# A minibinder against the helical face of an Ammonifex protease

A tryptophan stood out on the target, a hydrogenase maturation protease from Ammonifex. It projected from a helix, with leucines, valines and acidic side chains nearby. All structures and binding effects described here were predicted by computation, and none was measured.

Target sequence: MERKARVVVLGCGHPYGGDDAVGLEVVRRLREEGLPPGVEAVECSTAGLGILDFLYGAEKAILVDAMVADLPPGSVLRLTEADLPKGARRLSAHDVTVREALAWGREVGVPMPEELIVIGIVGRQMGLWQETLSPEVEEAVPRAVALARREIERFLQNES

Starting binder, 73 residues: MSKELKKIIDKLKDMIDKGDEEGISEILKLLRDFYKEVDSDKLKFAIRLVEAGSPISKFFAYKILLKYDKKNR

Predicted complex (target, then binder):
Amino acid sequence: MERKARVVVLGCGHPYGGDDAVGLEVVRRLREEGLPPGVEAVECSTAGLGILDFLYGAEKAILVDAMVADLPPGSVLRLTEADLPKGARRLSAHDVTVREALAWGREVGVPMPEELIVIGIVGRQMGLWQETLSPEVEEAVPRAVALARREIERFLQNES
Amino acid sequence: MSKELKKIIDKLKDMIDKGDEEGISEILKLLRDFYKEVDSDKLKFAIRLVEAGSPISKFFAYKILLKYDKKNR
């Protein structure tokens, strides 16, 4: 029997990075609204390999993160693990991606999630020393929260 | 990989297995001199996991190092 969260939601970003903080805000709202049993939402303000500590042992994972794309700021995207471009999120300065880390972990028998969904929010102002989200990204937060909740429900329904 | 680098990697595996934190730190210092000789992205990742230092990261690194040695002998 497992005692850890079966579904983990990781909100990624830097709290002073403007729109780069959006994943943290989504997780905060999920936690404030409450989560079903077996689900944990965690703020991960550390880029890089620390994210793997949160993924370890989870059955399903959702990663909420700001992104750069040729789409309007505030766009909310649902990406599967297969949809991730090779350089979408780097875990180290030497180009290891979440996709690669999960694949290698599974190859060597480390308990990694069997499914990962990424909720990407297109930012406008990133990399600035700024505590607030742009208006477009702030307006995206409720939509990202709703998408995260739909994915959580999908993951949990395989329990019936 | 060179014979020297292989010996260093073998020692790293041993130090991780034993939980020898001081030994791990010393091996990481030695690896700085040999890092350019590392020609596997997976092996580089394992070294970075050891540097990250959490119990989970070190476990992950150990598993990579074990499988890497078996596969590349």

The binder met the target mainly through its third and fourth helices. Its F45 and F60 both lay against that tryptophan, W104, while its lysines reached the target's E107 and V108. Each design below was made from the running best, initially the starting binder, and its swaps were kept only if it improved on it. Swaps always refer to binder positions.

## The face around W104 and its rim

The first design was F45H+L49Y, both in helix 3. F45 had rested on the target's L49, L52, V96, A101 and W104, and the binder's L49 on the target's own L49. What the pair did, in the model, was sharply reduce binding. No reliable pose emerged. A polar imidazole probably suited this greasy patch poorly, though the tyrosine could also have been responsible.

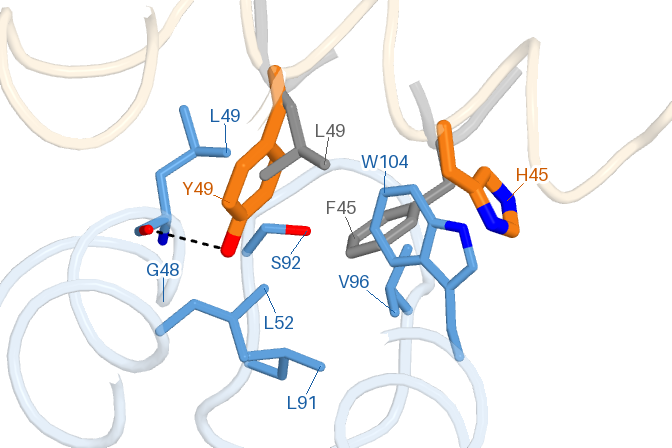
F45H+L49Y near the target's L49, V96 and W104, with old side chains gray, new ones orange and target residues blue. Throughout, dashed lines are the polar contacts of just the one model drawn; the text goes by what most predictions agree on, which may be fewer bonds.

S57K+F60H moved to helix 4, where S57 only grazed the target's D53 and F60 nestled among its L52, W104, G105, V108 and V110. The mutations severely compromised predicted affinity. The binder could not be placed with confidence, perhaps because histidine brought polar nitrogens into a hydrophobic hollow, or because lysine needed more room than serine.

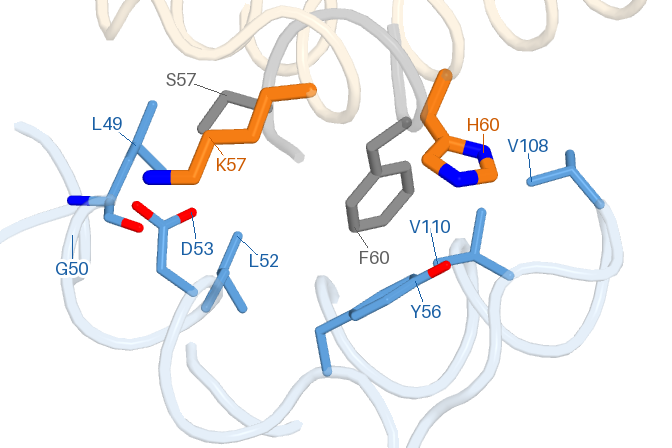
S57K+F60H, overlaid on the running best's pose, with the target's L52, D53, V108 and V110.

S54L+K71R changed two polar contacts: the loop residue S54 hydrogen-bonded to the target's D53, and K71 in helix 4 formed a salt bridge with its E107. After these swaps, the binder was expected to bind more loosely. L54 merely leaned on D53 and R71 found no lasting partner. The binder's R48 gained a salt bridge to the target's D95, but this apparently did not make up for the lost bonds.

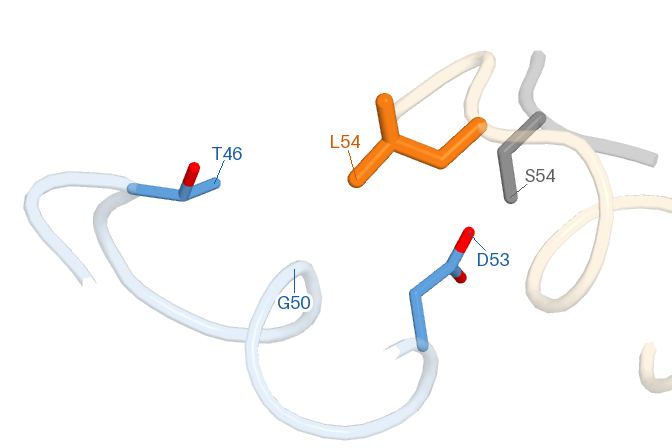
S54L beside the target's T46, G50 and D53.

F45L+I56K replaced the helix 3 ring on W104 and a helix 4 isoleucine that lay on the target's D53 and Y56. It yielded a binder predicted to grip less firmly than the running best. L45 kept most of the ring's contacts but missed the target's L52. K56 touched only Y56 and made no salt bridge to D53, so its charge seemed to earn nothing.

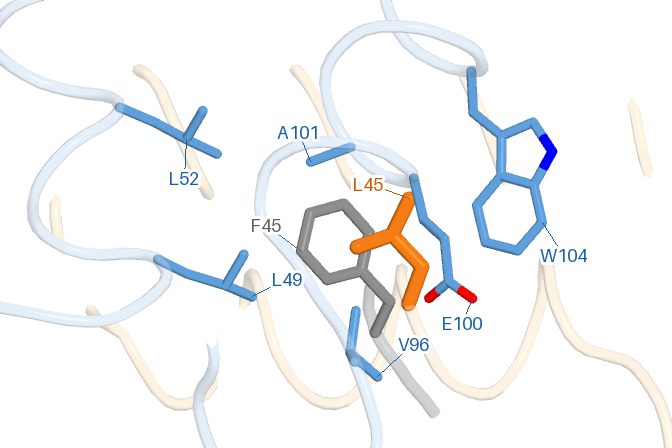
F45L among the target's L49, L52, V96, A101 and W104.

In L49F+K63S, the old leucine had touched the target's L49, and K63 in helix 4 had lain across its V108 and V110. The predicted effect was a steep drop in binding. No convincing complex formed. A lysine's carbon chain can cover valines in a way that serine cannot, which offered one explanation, and a poorly fitting ring at 49 offered another.

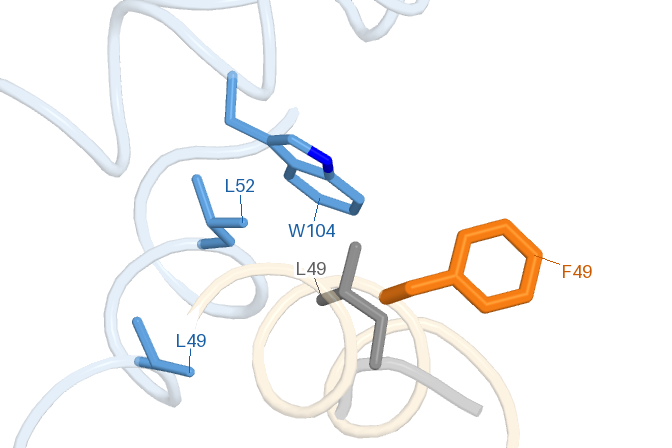
L49F with the target's L49, L52 and W104.

K63Y+K67R altered that lysine along with K67, a turn further on, which touched the target's V108 and hydrogen-bonded to the backbone of its E107. These mutations badly compromised computed affinity. The pose became uncertain even though arginine preserved the charge. This edge may have needed slender, flexible side chains, but the two swaps could not be judged separately.

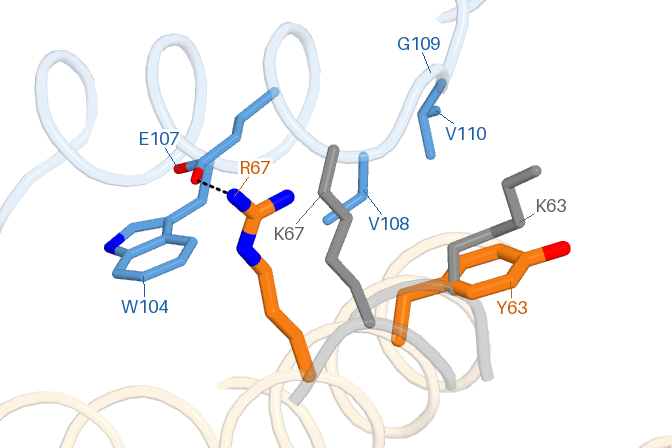
K63Y+K67R near the target's E107, V108 and V110.

## From H94 to the Y56 edge

R48Q+I56M removed a helix 3 arginine hydrogen-bonded to the target's H94, together with the isoleucine on its D53 and Y56. Afterwards, the binder was predicted to bind about as before, and neither swap was kept. Q48 settled on the target's L49, while M56 stretched from its Y56 to V110 and P111. Gains and losses seemed to cancel, suggesting that the H94 bond was replaceable.

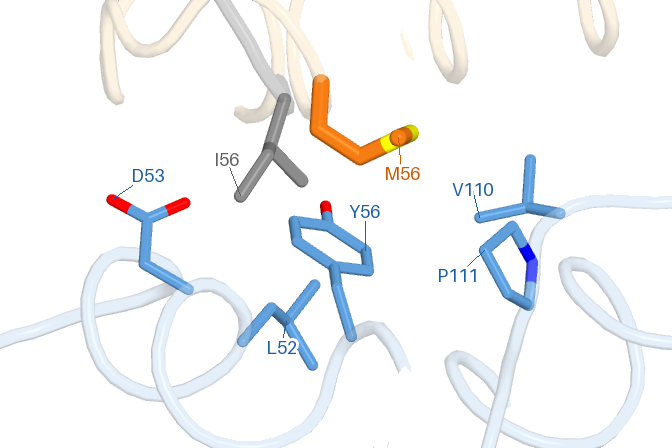
I56M with the target's D53, Y56, V110 and P111.

F45D+F60Y changed both phenylalanines that touched the target's L52 and W104. Compared with the running best, this binder had a far weaker modelled grip. It had no dependable pose. Aspartate was the natural suspect, since burying a carboxylate among hydrophobic residues strips away its water without supplying a partner.

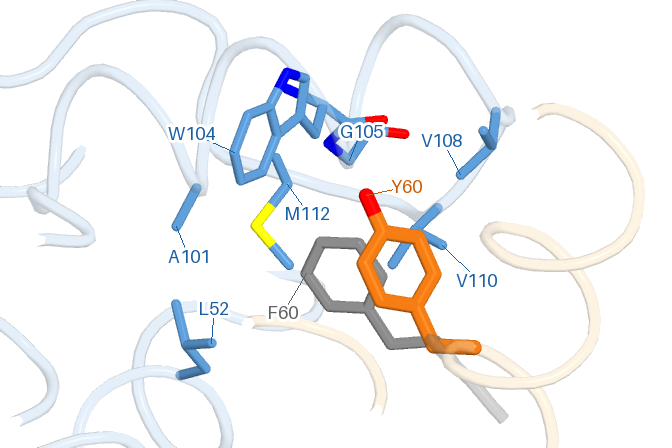
F60Y, superimposed on the running best's pose, with the target's L52, A101, W104 and G105.

L49M+K63L put new hydrophobic side chains where leucine had met the target's L49 and lysine its V108 and V110. What this did, by prediction, was greatly reduce binding. With no trustworthy pose, contacts could not explain why such modest swaps cost so much. Greasiness alone was evidently insufficient for this pair of positions.

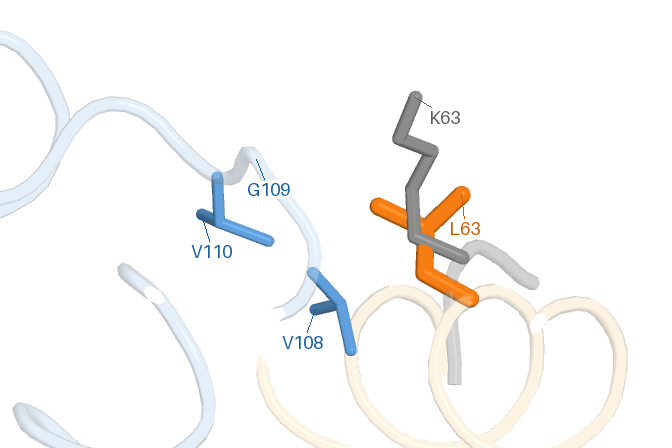
K63L beside the target's V108, G109 and V110.

## The hollow at G105 and its neighbours

I56N+F60W exchanged the isoleucine on the target's D53 and Y56 and the ring that sat over its G105. The mutations heavily compromised predicted affinity. No clear binding arrangement remained. Glycine leaves only a shallow dip in a helix, which tryptophan may have overfilled, and asparagine offered little hydrophobic cover for Y56.

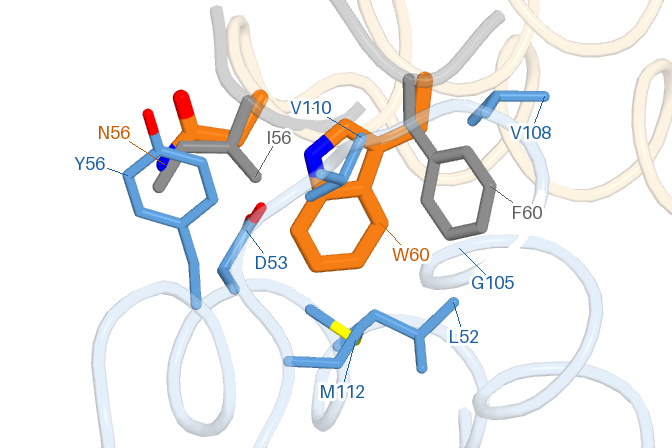
I56N+F60W with the target's D53, Y56, G105 and V110.

F45V+I64L shortened the side chain spanning the target's L49 to W104 and reshaped a helix 4 residue resting on its V108. After these swaps, the binder was predicted to bind more loosely. V45 reached only the target's V96, and L64 shifted to W104. The binder's K67 also lost its backbone hydrogen bond. Valine looked too short to bridge the patch.

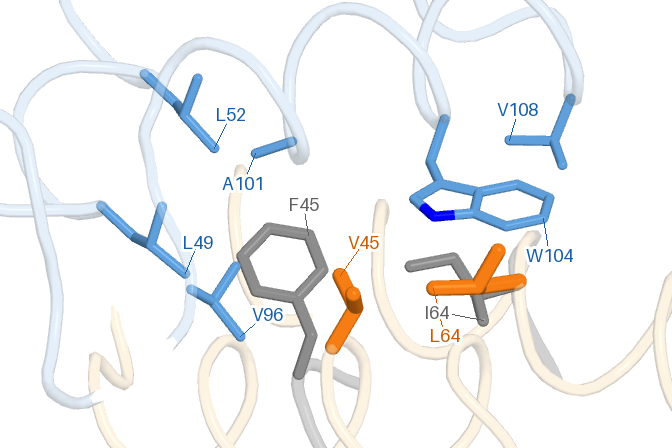
F45V+I64L among the target's V96, A101, W104 and V108.

I56F+F60Y enlarged the residue on the target's D53 and Y56 and added a hydroxyl to the ring in the G105 hollow. The resulting binder was predicted to hold less firmly than the running best. Yet F56 added contacts with the target's L52 and V110, and Y60 reached M112 and hydrogen-bonded to the backbone of A101 and G105. Crowding or the cost of burying the hydroxyl may have outweighed these gains. Because F60Y allowed a pose here, F45D became the likelier cause of the earlier collapse.

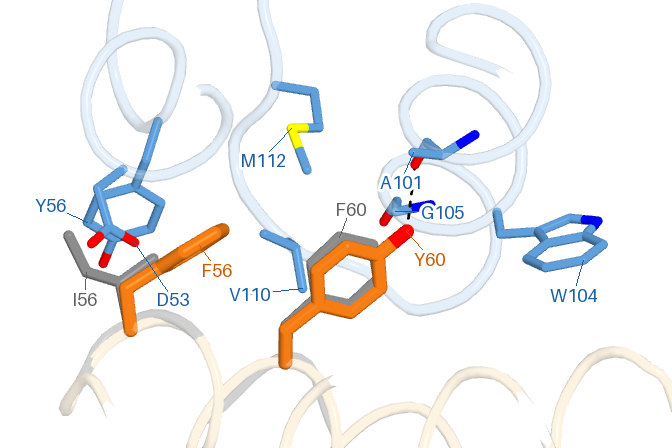
I56F+F60Y with the target's Y56, A101, G105 and M112.

L49F+I64L revisited the leucine facing the target's L49 and the isoleucine on its V108. The modelled result was a large reduction in binding. The binder had no settled position. I64L had been compatible with a pose before, whereas every design altering position 49 had lost it, so leucine's shape there probably mattered, although it was never changed alone.

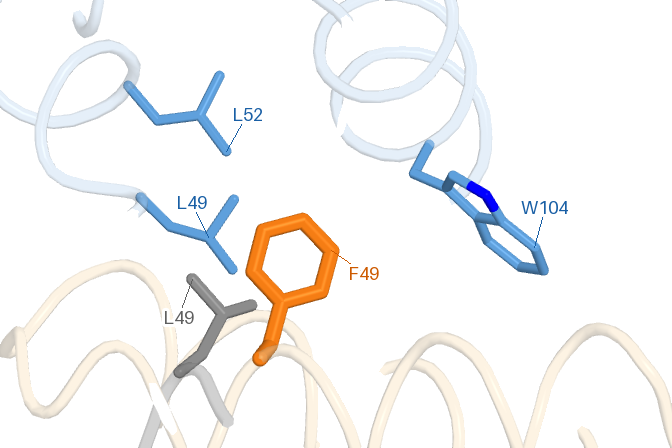
L49F against the target's L49, L52 and W104.

F60K+K71H replaced the ring in the G105 hollow and the lysine paired with the target's E107. The mutations drastically compromised computed affinity. No credible pose was found. Lysine would have carried a charge into nonpolar surroundings, and the mostly neutral histidine was unlikely to preserve the salt bridge.

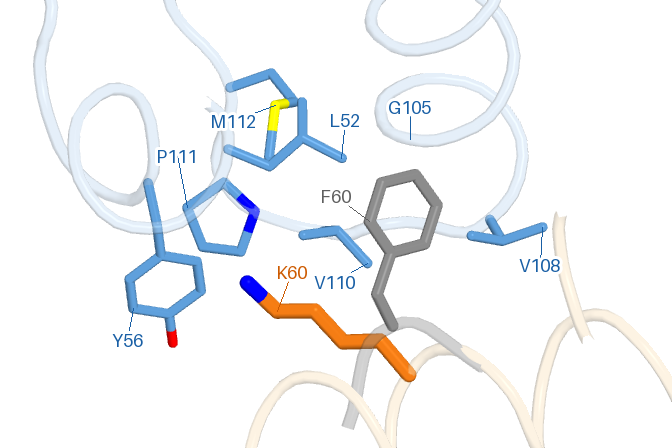
F60K, placed on the running best's pose, with the target's L52, G105, V108 and V110.

F45M+F60L again changed both rings lying against the target's L52 and W104. After these swaps, the binder was predicted to bind tighter, and it became the running best. M45 lay on the target's E100, A101 and W104, and L60 on its A101, G105 and V110. The binder's I56 gained the target's L52 and a backbone hydrogen bond to D53, and its I64 reached W104, although K42 lost a salt bridge to E107. Slimmer, still nonpolar side chains may have let the helices seat better, but neither swap could be credited alone.

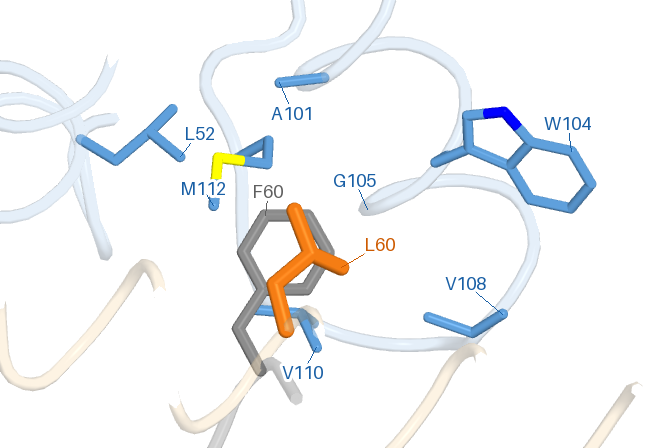
F60L among the target's L52, A101, W104, G105 and V110.

## The flanks of the hydrophobic patch

K42E+K44E reversed two charges in helix 3 of the new running best. K42 had lain on the target's W104, while K44 had no persistent contact. This yielded a binder with a firmer predicted grip, and both swaps were carried forward. E42 still lay on W104 and E44 still had no steady partner, so the contacts did not explain the gain. Longer-range electrostatics or helix stability may have contributed.

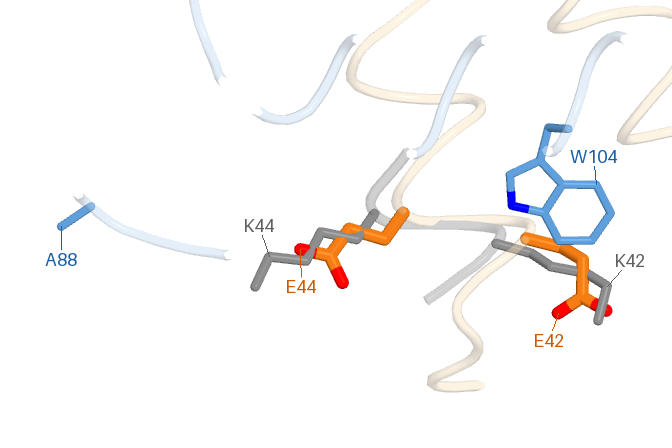
K42E+K44E with the target's A88 and W104.

I56V+S57V changed neighbours in helix 4. By now I56 touched the target's M1, L52, D53 and Y56, while S57 only brushed its L49, L52 and D53. What the pair did, in the model, was reduce binding. V56 lost M1, and V57 pressed on the target's L49 and L52. The binder's M45 slipped off A101 and its L60 off G105, suggesting that extra bulk at 57 might have propped the helices away.

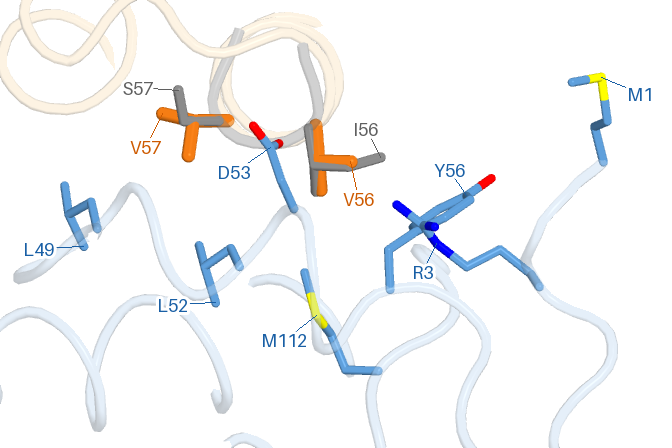
I56V+S57V near the target's M1, L49, L52, D53 and Y56.

S57V+F59L combined the same change to that lightly touching serine with the loss of a helix 4 ring resting on the target's V110. The mutations severely compromised predicted affinity. The pose was no longer reliable. Since S57V had left a pose intact before, losing the ring may have compounded a tight fit at 57.

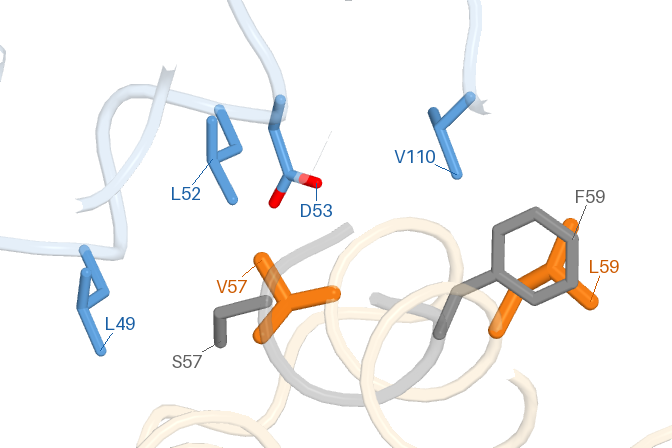
S57V+F59L with the target's L49, L52, D53 and V110.

## What the target wanted

The best design overall carried K42E+K44E+F45M+F60L. It was predicted to bind far better than the starting binder, with a confidently modelled interface.

Final sequence: MSKELKKIIDKLKDMIDKGDEEGISEILKLLRDFYKEVDSDELEMAIRLVEAGSPISKFLAYKILLKYDKKNR

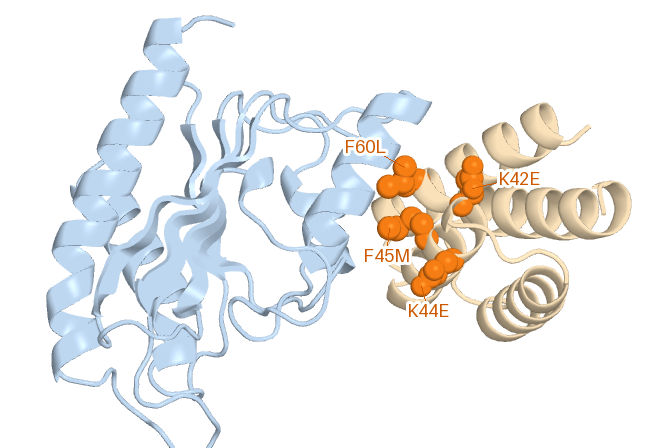
The whole final complex, with the target pale blue, the binder pale orange and side chains that differ from the start as orange spheres.

Every swap was made alongside another, so preferences at single positions remained inferences. The predictions favored a nonpolar core of moderate bulk: binder M45 and L60 on the target's A101, W104 and G105 helix, with I64 beside W104. They favored keeping binder L49 against the target's L49, and I56 across its L52, D53 and Y56.

Around that core, they favored serine at binder position 54 to hydrogen-bond with the target's D53, a small residue at 57, and phenylalanine at 59 on its V110. Binder lysines at 63 and 67 covered the target's V108, with K67 also pairing with E107, and glutamates at 42 and 44 were preferred as a pair.

The predictions disfavored polar or charged residues at binder positions 45, 56 and 60, a side chain as short as valine at 45, and larger rings at 60. Extra contacts were no guarantee of better predicted binding on this face, where close fit appeared to matter more than bulk.